# Reading a Protein Surface: A Minibinder Against a Single-Stranded DNA-Binding Protein

The target is a single-stranded DNA-binding protein from Alphaproteobacteria, one of a family that coats and protects exposed DNA strands. Its chosen surface poses a mixed chemical problem. Strands present oily valine, leucine, isoleucine and methionine side chains, but serine, threonine and charged residues sit among them. A binder must cover the oily parts without stranding the polar ones.

Every structure and every verdict on binding below is a computed prediction resting on a modelled interface, not a laboratory measurement.

Target sequence: MQNVVFVGRLAADPQVTDDFGKAVFRLLENRGRDADGADRVVGVNCVSWAKGLNEKVIAPGLASGCEVMAIGAFVDNLYEAREGGQRAAKELVIRSLTVLDWASERSAGVPAAQAA

Starting binder, 74 residues: GSAVGIYVRAGRNGDVIWMPDLDDPEVIELLRKAAEADSIEEMIRNLEEVLKREKNPNIRFHVEELIKYFRAKL

Structure prediction before any mutation:
Amino acid sequence: MQNVVFVGRLAADPQVTDDFGKAVFRLLENRGRDADGADRVVGVNCVSWAKGLNEKVIAPGLASGCEVMAIGAFVDNLYEAREGGQRAAKELVIRSLTVLDWASERSAGVPAAQAA
Amino acid sequence: GSAVGIYVRAGRNGDVIWMPDLDDPEVIELLRKAAEADSIEEMIRNLEEVLKREKNPNIRFHVEELIKYFRAKL
């Protein structure tokens, strides 16, 4: 079993299906500056198939700039590159998640979730 | 199987921790105390108490990663 840990901030608001069956978002981690003074940013595309997480955490409160610890496994998605040849894009399939910073929710309470 | 996720929130600034298969009320209470802690040291102590009790390897892994993350902030 693969255990990938990514700590980062949401690049944009998540997209969540109407039935809460799927949520997608991108996380970014700033790794400091390179020699030219530009920010060195690493990103990962995340997907969650967990209705409970999607309905109770992601849809109601996650937004651009929130910081999370995401834990899961990568799945390869093959595609054809513009210059030719096959490439793989990885998506992190979320198993578990901690919200570390609620940037969009700091002034208002989000109702506490209870055991499902 | 079906996962039961629980999250714990303390005030407006508390963390939310969502994990599948949380079913032990004492572990859930320890996670709540960690999320409500007034200091990083207190948060870590409650997370370490989870590790003394919780046997689920996925829950343990997540808690260990949280401990590492917060220790680095001291």

In the starting model, the binder met the target mainly through strand 1, its flanking loops and helix 3. This design was the first incumbent, the design that each trial modified and had to beat.

## Strand 1 and Helix 3

Trial 1 combined two substitutions, Y7F and W18V. The binder's Tyr7, in a loop, lay against target Lys56 and Val57. Its Trp18, in strand 1, covered Ala50, Gly52, Leu53, Val57 and Ser96, while its backbone paired with that of Leu97. With both changes made, the binder was predicted to bind the target worse, so the incumbent stayed. The pose shifted, Val18 kept no lasting contact and Phe7 only grazed the target. Valine was probably too small to replace tryptophan's broad surface, though the trial could not separate the two changes.

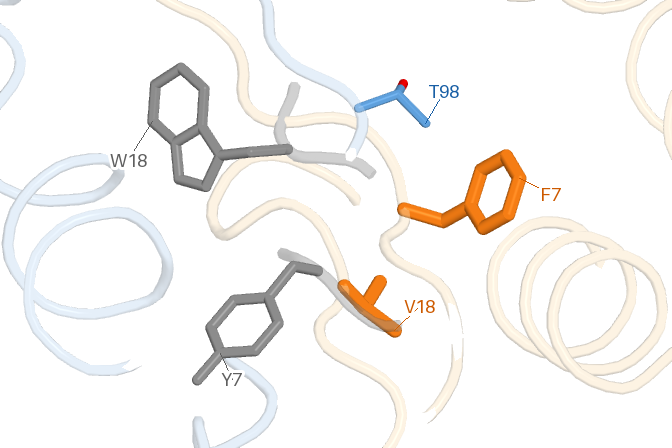
W18V and Y7F near target Thr98, with the old binder laid onto the new pose; old side chains are gray, new ones orange and target residues blue. The close-ups each come from a single predicted structure, whose polar contacts are dashed; a bond that most other predictions lack is treated as absent in the text.

Trial 2 turned to helix 3 with E65R. The binder's Glu65 rested against target Val5, Met69 and Ile71. For the E65R variant, the predicted strength of binding shrank greatly, and the incumbent was kept. The model gave no reliable placement for Arg65, so its contacts cannot be read. Reversing the charge and adding bulk may have disturbed this closely packed spot.

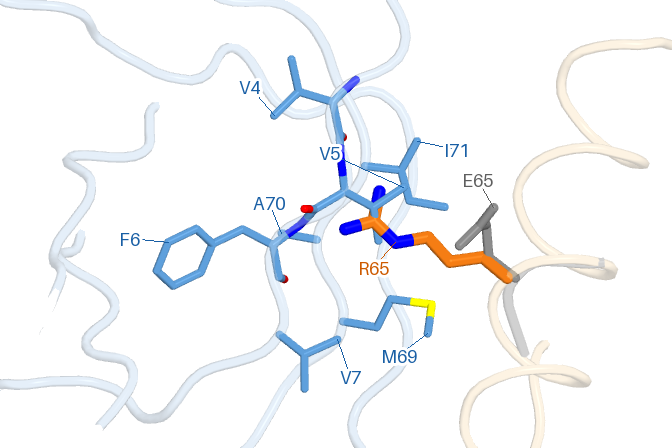
E65R, with the variant laid onto the earlier design's pose, near target Val5, Met69 and Ile71.

Trial 3 paired D15L with W18Y. Asp15, in the loop before strand 1, only brushed target Thr98, Val99 and Leu100; Trp18 had the broad contacts already described. With the pair adopted, the target was predicted to be held more tightly, and this design became the incumbent. Leu15 now pressed against Thr98 and Leu100. Tyr18 kept Gly52, Leu53 and the backbone pairing, but lost the other side-chain contacts. An oily residue at 15 plausibly suited Leu100 better than a charged one, although the pair alone could not prove it.

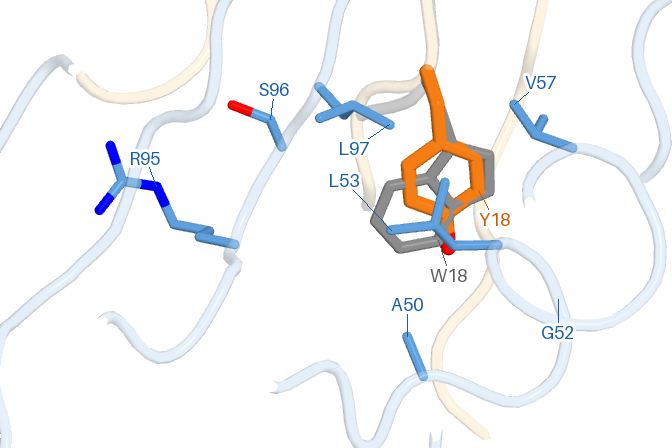
W18Y near target Ala50, Gly52, Leu53, Val57, Ser96 and Leu97.

Trial 4 made the substitution H62M in helix 3. His62 touched target Ile71, Ser96 and Leu97, and hydrogen-bonded to Ser96 and Thr98. With H62M made, the binder was predicted to bind the target far worse, and the incumbent stood. Met62 still reached Ile71 and Ser96, but the hydrogen bonds were gone. Methionine's side chain cannot supply such bonds, which probably left polar neighbors poorly satisfied.

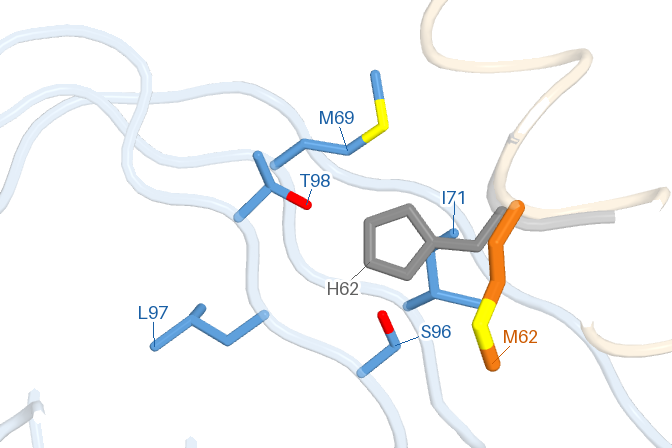
H62M near target Met69, Ile71, Ser96, Leu97 and Thr98.

Trial 5 tested F70P near the end of helix 3, where Phe70 lay against target Leu100. For the F70P variant, predicted binding strength fell sharply, leaving the incumbent in place. Pro70 made no steady contact, though Ile17 gained one with Thr98. The loss of an aromatic surface is a likely cause, perhaps worsened by proline's poor fit within helices.

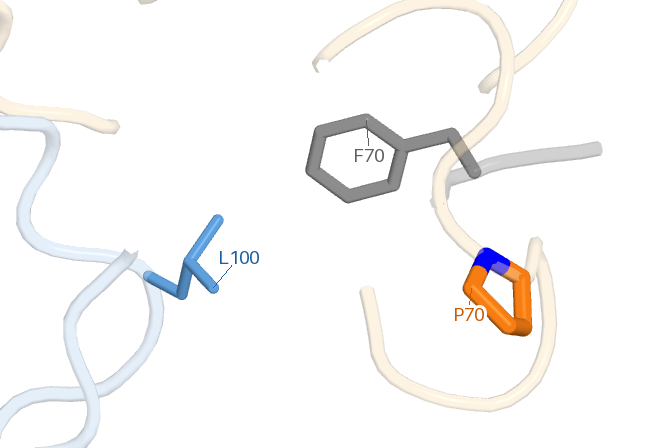
F70P near target Leu100.

## Helix 1, Strand 1 and the End of Helix 3

Trial 6 moved to helix 1 with I28Y. Ile28 had no steady contact with the target. With I28Y adopted, the target was predicted to be held about equally tightly, and the incumbent was retained. Tyr28 made no steady contact either, so the position probably sits outside the working interface.

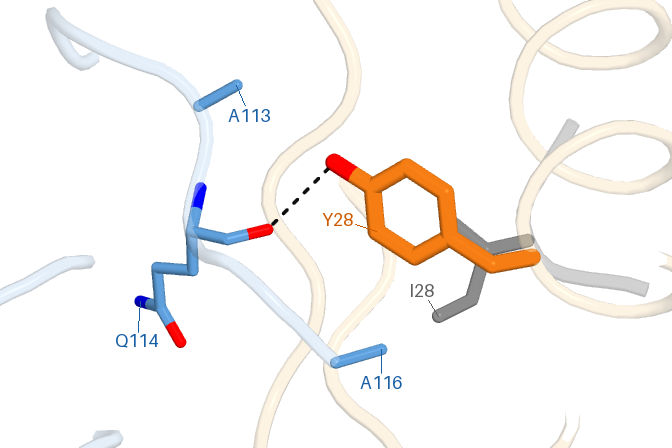
I28Y, with the nearest target residues Ala113, Gln114 and Ala116.

Trial 7 returned to strand 1 with Y18W. In the incumbent, Tyr18 touched target Gly52 and Leu53 and paired through its backbone with Leu97. With Y18W made, the binder was predicted to bind the target better, and the variant became the new incumbent. Trp18 regained Ala50, Val57 and Ser96 while keeping the rest, and neighboring Met19 now met Ser96. The larger aromatic surface likely explains the gain. The change also restored the starting residue here, leaving D15L as the incumbent's only difference from the starting design.

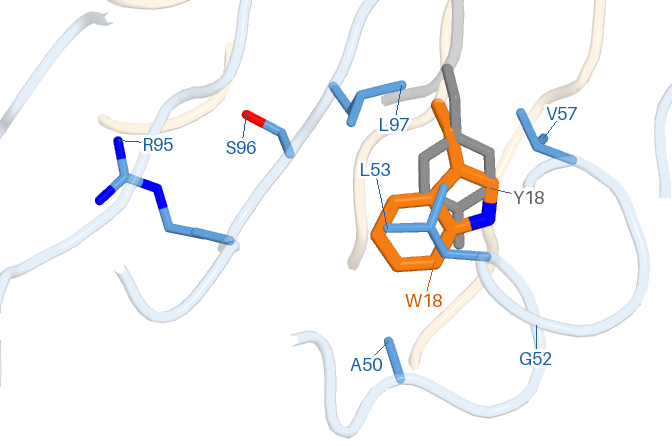
Y18W near target Ala50, Gly52, Leu53, Val57, Ser96 and Leu97.

Trial 8 joined Y69H to F70I. On helix 3, Tyr69 lay against target Val7, Met69 and Leu100, and Phe70 against Leu100. For the double variant, the predicted strength of binding shrank, so the incumbent held its place. His69 lost Val7, Ile70 had no steady contact, and Leu66 let go of Met69. A new salt bridge from the binder's Lys73 to target Glu67 did not make up the difference. Less aromatic surface may be to blame, but the two changes cannot be ranked.

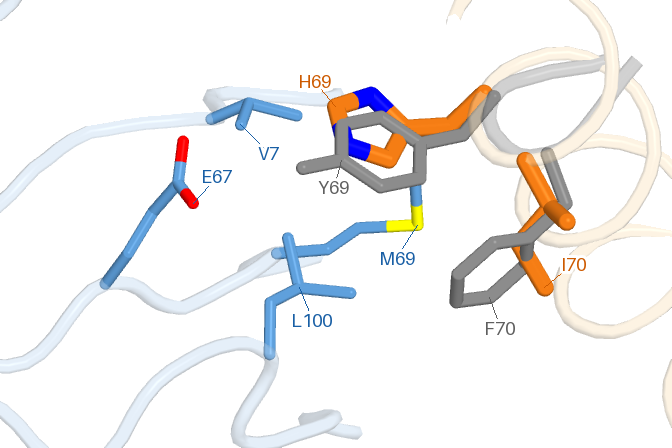
Y69H and F70I near target Val7, Glu67, Met69 and Leu100.

## Strand 1 and Its Flanking Loops

Trial 9 made M19I, just after strand 1. Met19 rested on target Ser96. With M19I adopted, the target was predicted to be held about as tightly as before, and the incumbent remained. Ile19 kept the Ser96 contact, so either oily side chain seemed to serve.

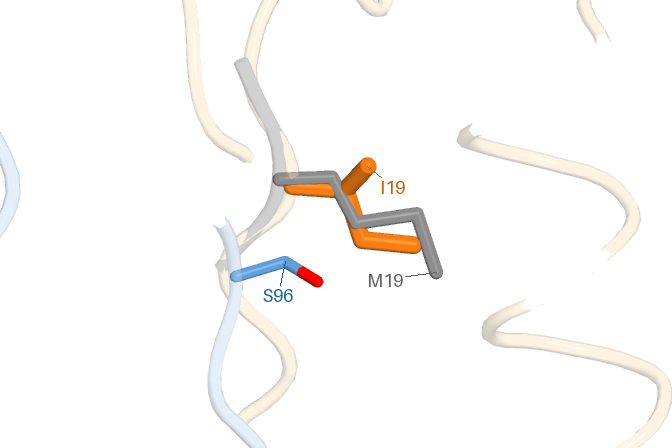
M19I near target Ser96.

Trial 10 tried I17Q within strand 1, where Ile17 made only slight contact with target Leu97 and Thr98. With I17Q made, the binder was predicted to bind the target worse, and the incumbent was unchanged. Gln17 actually settled more firmly against Thr98, so contacts alone do not explain the result. Replacing an oily side chain with a polar one may have carried a cost they do not show.

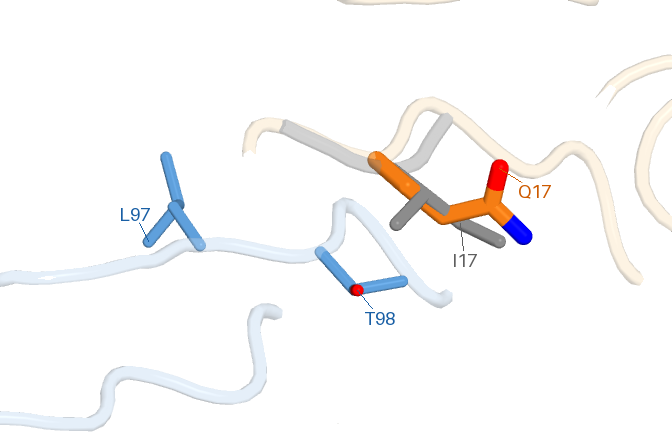
I17Q near target Leu97 and Thr98.

Trial 11 combined V4D with L15M. Val4, in the loop near the binder's start, had no steady contact; Leu15 lay against target Thr98 and Leu100. For this variant, predicted binding strength persisted at about the same level, and the incumbent stayed. Met15 kept Thr98 but not Leu100, Asp4 grazed Gly52, and Trp18 lost its Gly52 contact. Methionine is also oily, which may be why the exchange was tolerated.

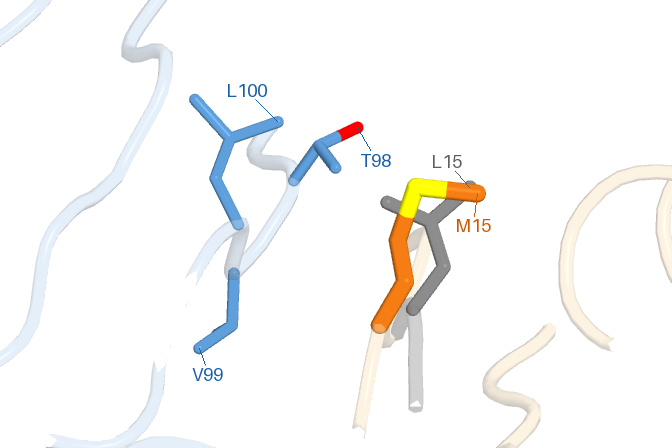
L15M near target Thr98, Val99 and Leu100.

Trial 12 placed a charge at the end of helix 3 with F70D. Phe70 still covered target Leu100. With F70D adopted, the target was predicted to be held more weakly, and the incumbent was kept. Asp70 made no steady contact; a small, charged side chain is a poor match for oily Leu100.

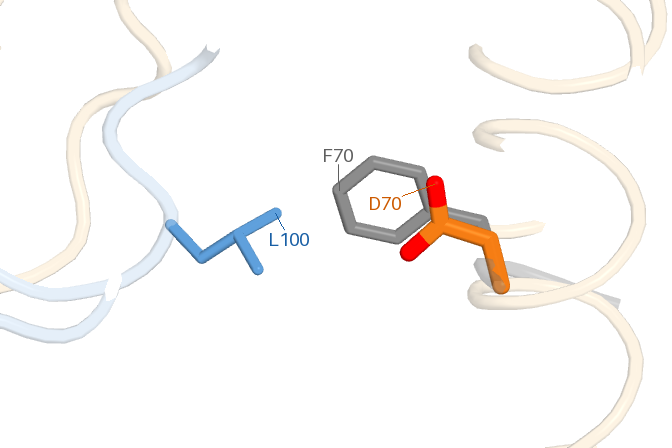
F70D near target Leu100.

Trial 13 paired S2P with V4D, both in the opening loop and neither original residue in steady contact with the target. With the two changes made, the binder was predicted to bind the target about equally well, and the incumbent did not change. Pro2 and Asp4 also made no steady contact, consistent with a loop that contributes little.

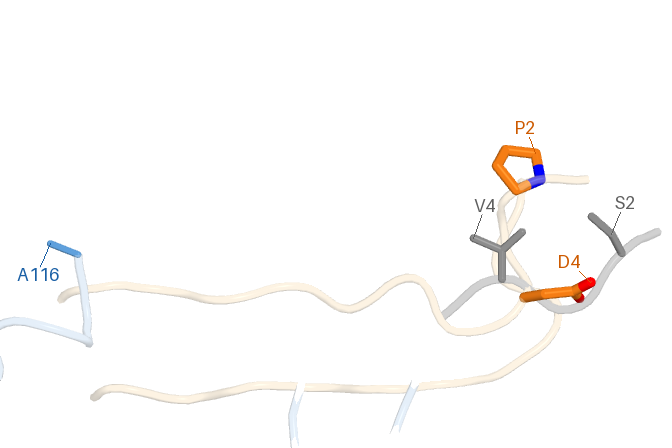
V4D and S2P, with target Ala116 nearby.

## The Helix 3 Face and the Binder's Loops

Trial 14 introduced L66E on helix 3. Leu66 lay against target Met69 and Thr98. For the L66E variant, the predicted strength of binding dropped steeply, and the incumbent survived. Glu66 had no dependable modelled position. Putting a negative charge where an oily side chain had met methionine is the likely problem.

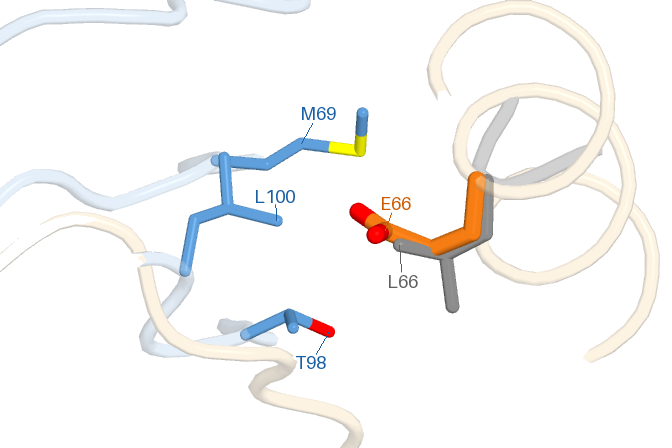
L66E, with the variant laid onto the earlier design's pose, near target Met69, Thr98 and Leu100.

Trial 15 made D21E in the loop beyond strand 1, where Asp21 had no steady contact. With D21E adopted, the target was predicted to be held about equally tightly, so the incumbent was retained. Glu21 kept the charge and likewise found no steady partner.

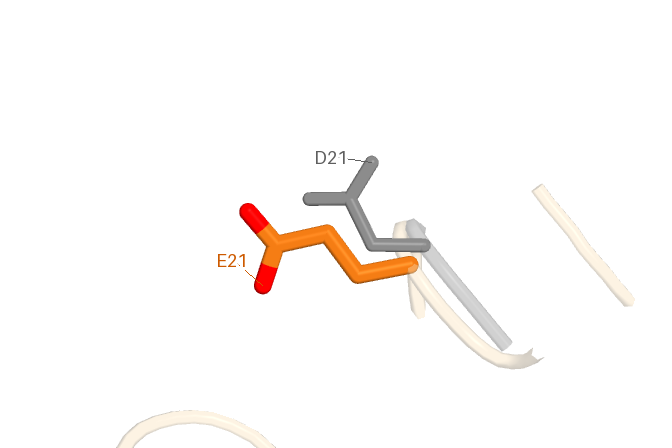
D21E, with no target residue close enough to be drawn.

Trial 16 tested V4D alone, again starting from a Val4 without steady contact. With V4D made, the binder was predicted to bind the target about equally well, and the incumbent stood. Asp4 grazed target Lys51, while Trp18 lost its contact with Gly52. Neither small change appeared to matter much.

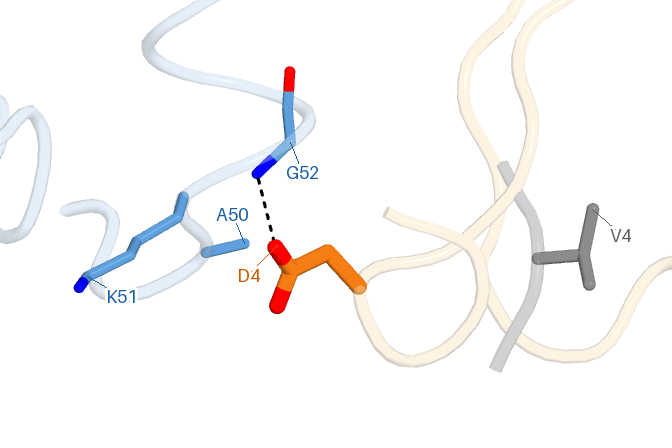
V4D near target Ala50, Lys51 and Gly52, with the old binder laid onto the new pose.

Trial 17 made M19G, removing the side chain that met target Ser96. For the M19G variant, predicted binding strength shrank, and the incumbent was not replaced. Gly19 had no steady contact, and the pose shifted: new backbone pairings formed at Val4 and Ile6, but Leu15 lost Leu100 and Val16 lost Val57. Glycine's missing side chain and greater flexibility may both have contributed.

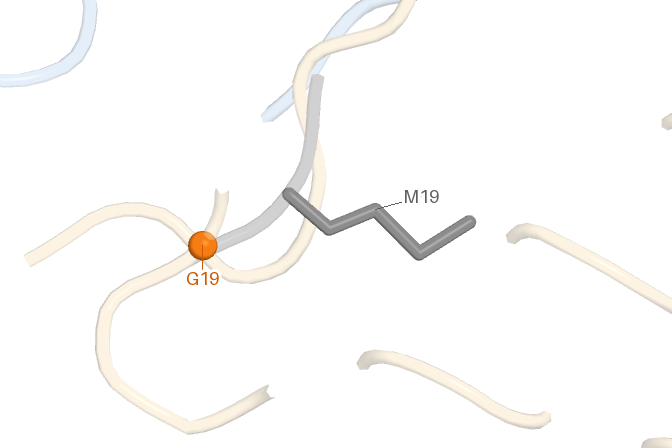
M19G, with the old binder laid onto the new pose and no target residue close enough to be drawn.

## The Final Design

The overall best was the design from trial 7. It differs from the starting binder only by D15L and was predicted to bind better than it, which isolates the benefit of leucine at 15.

Final binder: GSAVGIYVRAGRNGLVIWMPDLDDPEVIELLRKAAEADSIEEMIRNLEEVLKREKNPNIRFHVEELIKYFRAKL

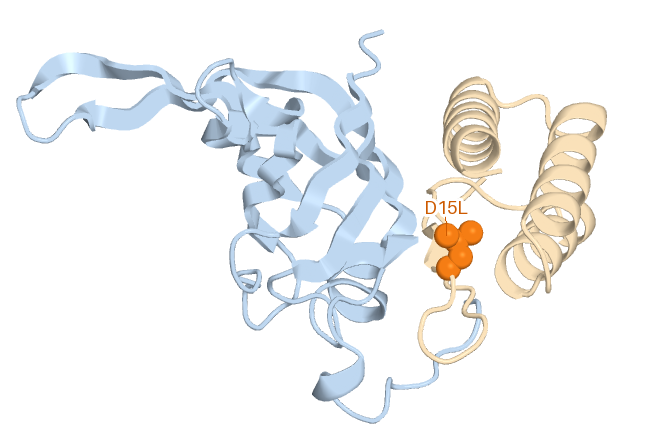
The whole final complex, target pale blue and binder pale orange, with the side chain changed from the start, D15L, shown as orange spheres.

## What This Target Wants from a Binder

The predictions favor a broad aromatic side chain at position 18, spread over target Ala50, Gly52, Leu53, Val57 and Ser96. Tryptophan was favored over tyrosine; valine fared poorly, though only alongside Y7F. Position 15 favors an oily residue facing Thr98: leucine outdid aspartate, and methionine seemed comparable when tested with V4D. Position 19 accepts methionine or isoleucine but not glycine, and position 17 favors isoleucine over glutamine.

On helix 3, the predictions favor keeping His62 for its hydrogen bonds to Ser96 and Thr98, Leu66 against Met69 and Thr98, and Phe70 against Leu100. Proline and aspartate both did worse at 70. Isoleucine there, and histidine at 69, were tested only together, so their separate effects remain open. Glu65 is best not exchanged for arginine, although the reason is unclear.

Positions 4, 21 and 28 tolerated the changes tried, so they offer freedom more than added affinity. The main things to avoid are charge in the oily patches, lost aromatic surface, and polar target residues left without partners.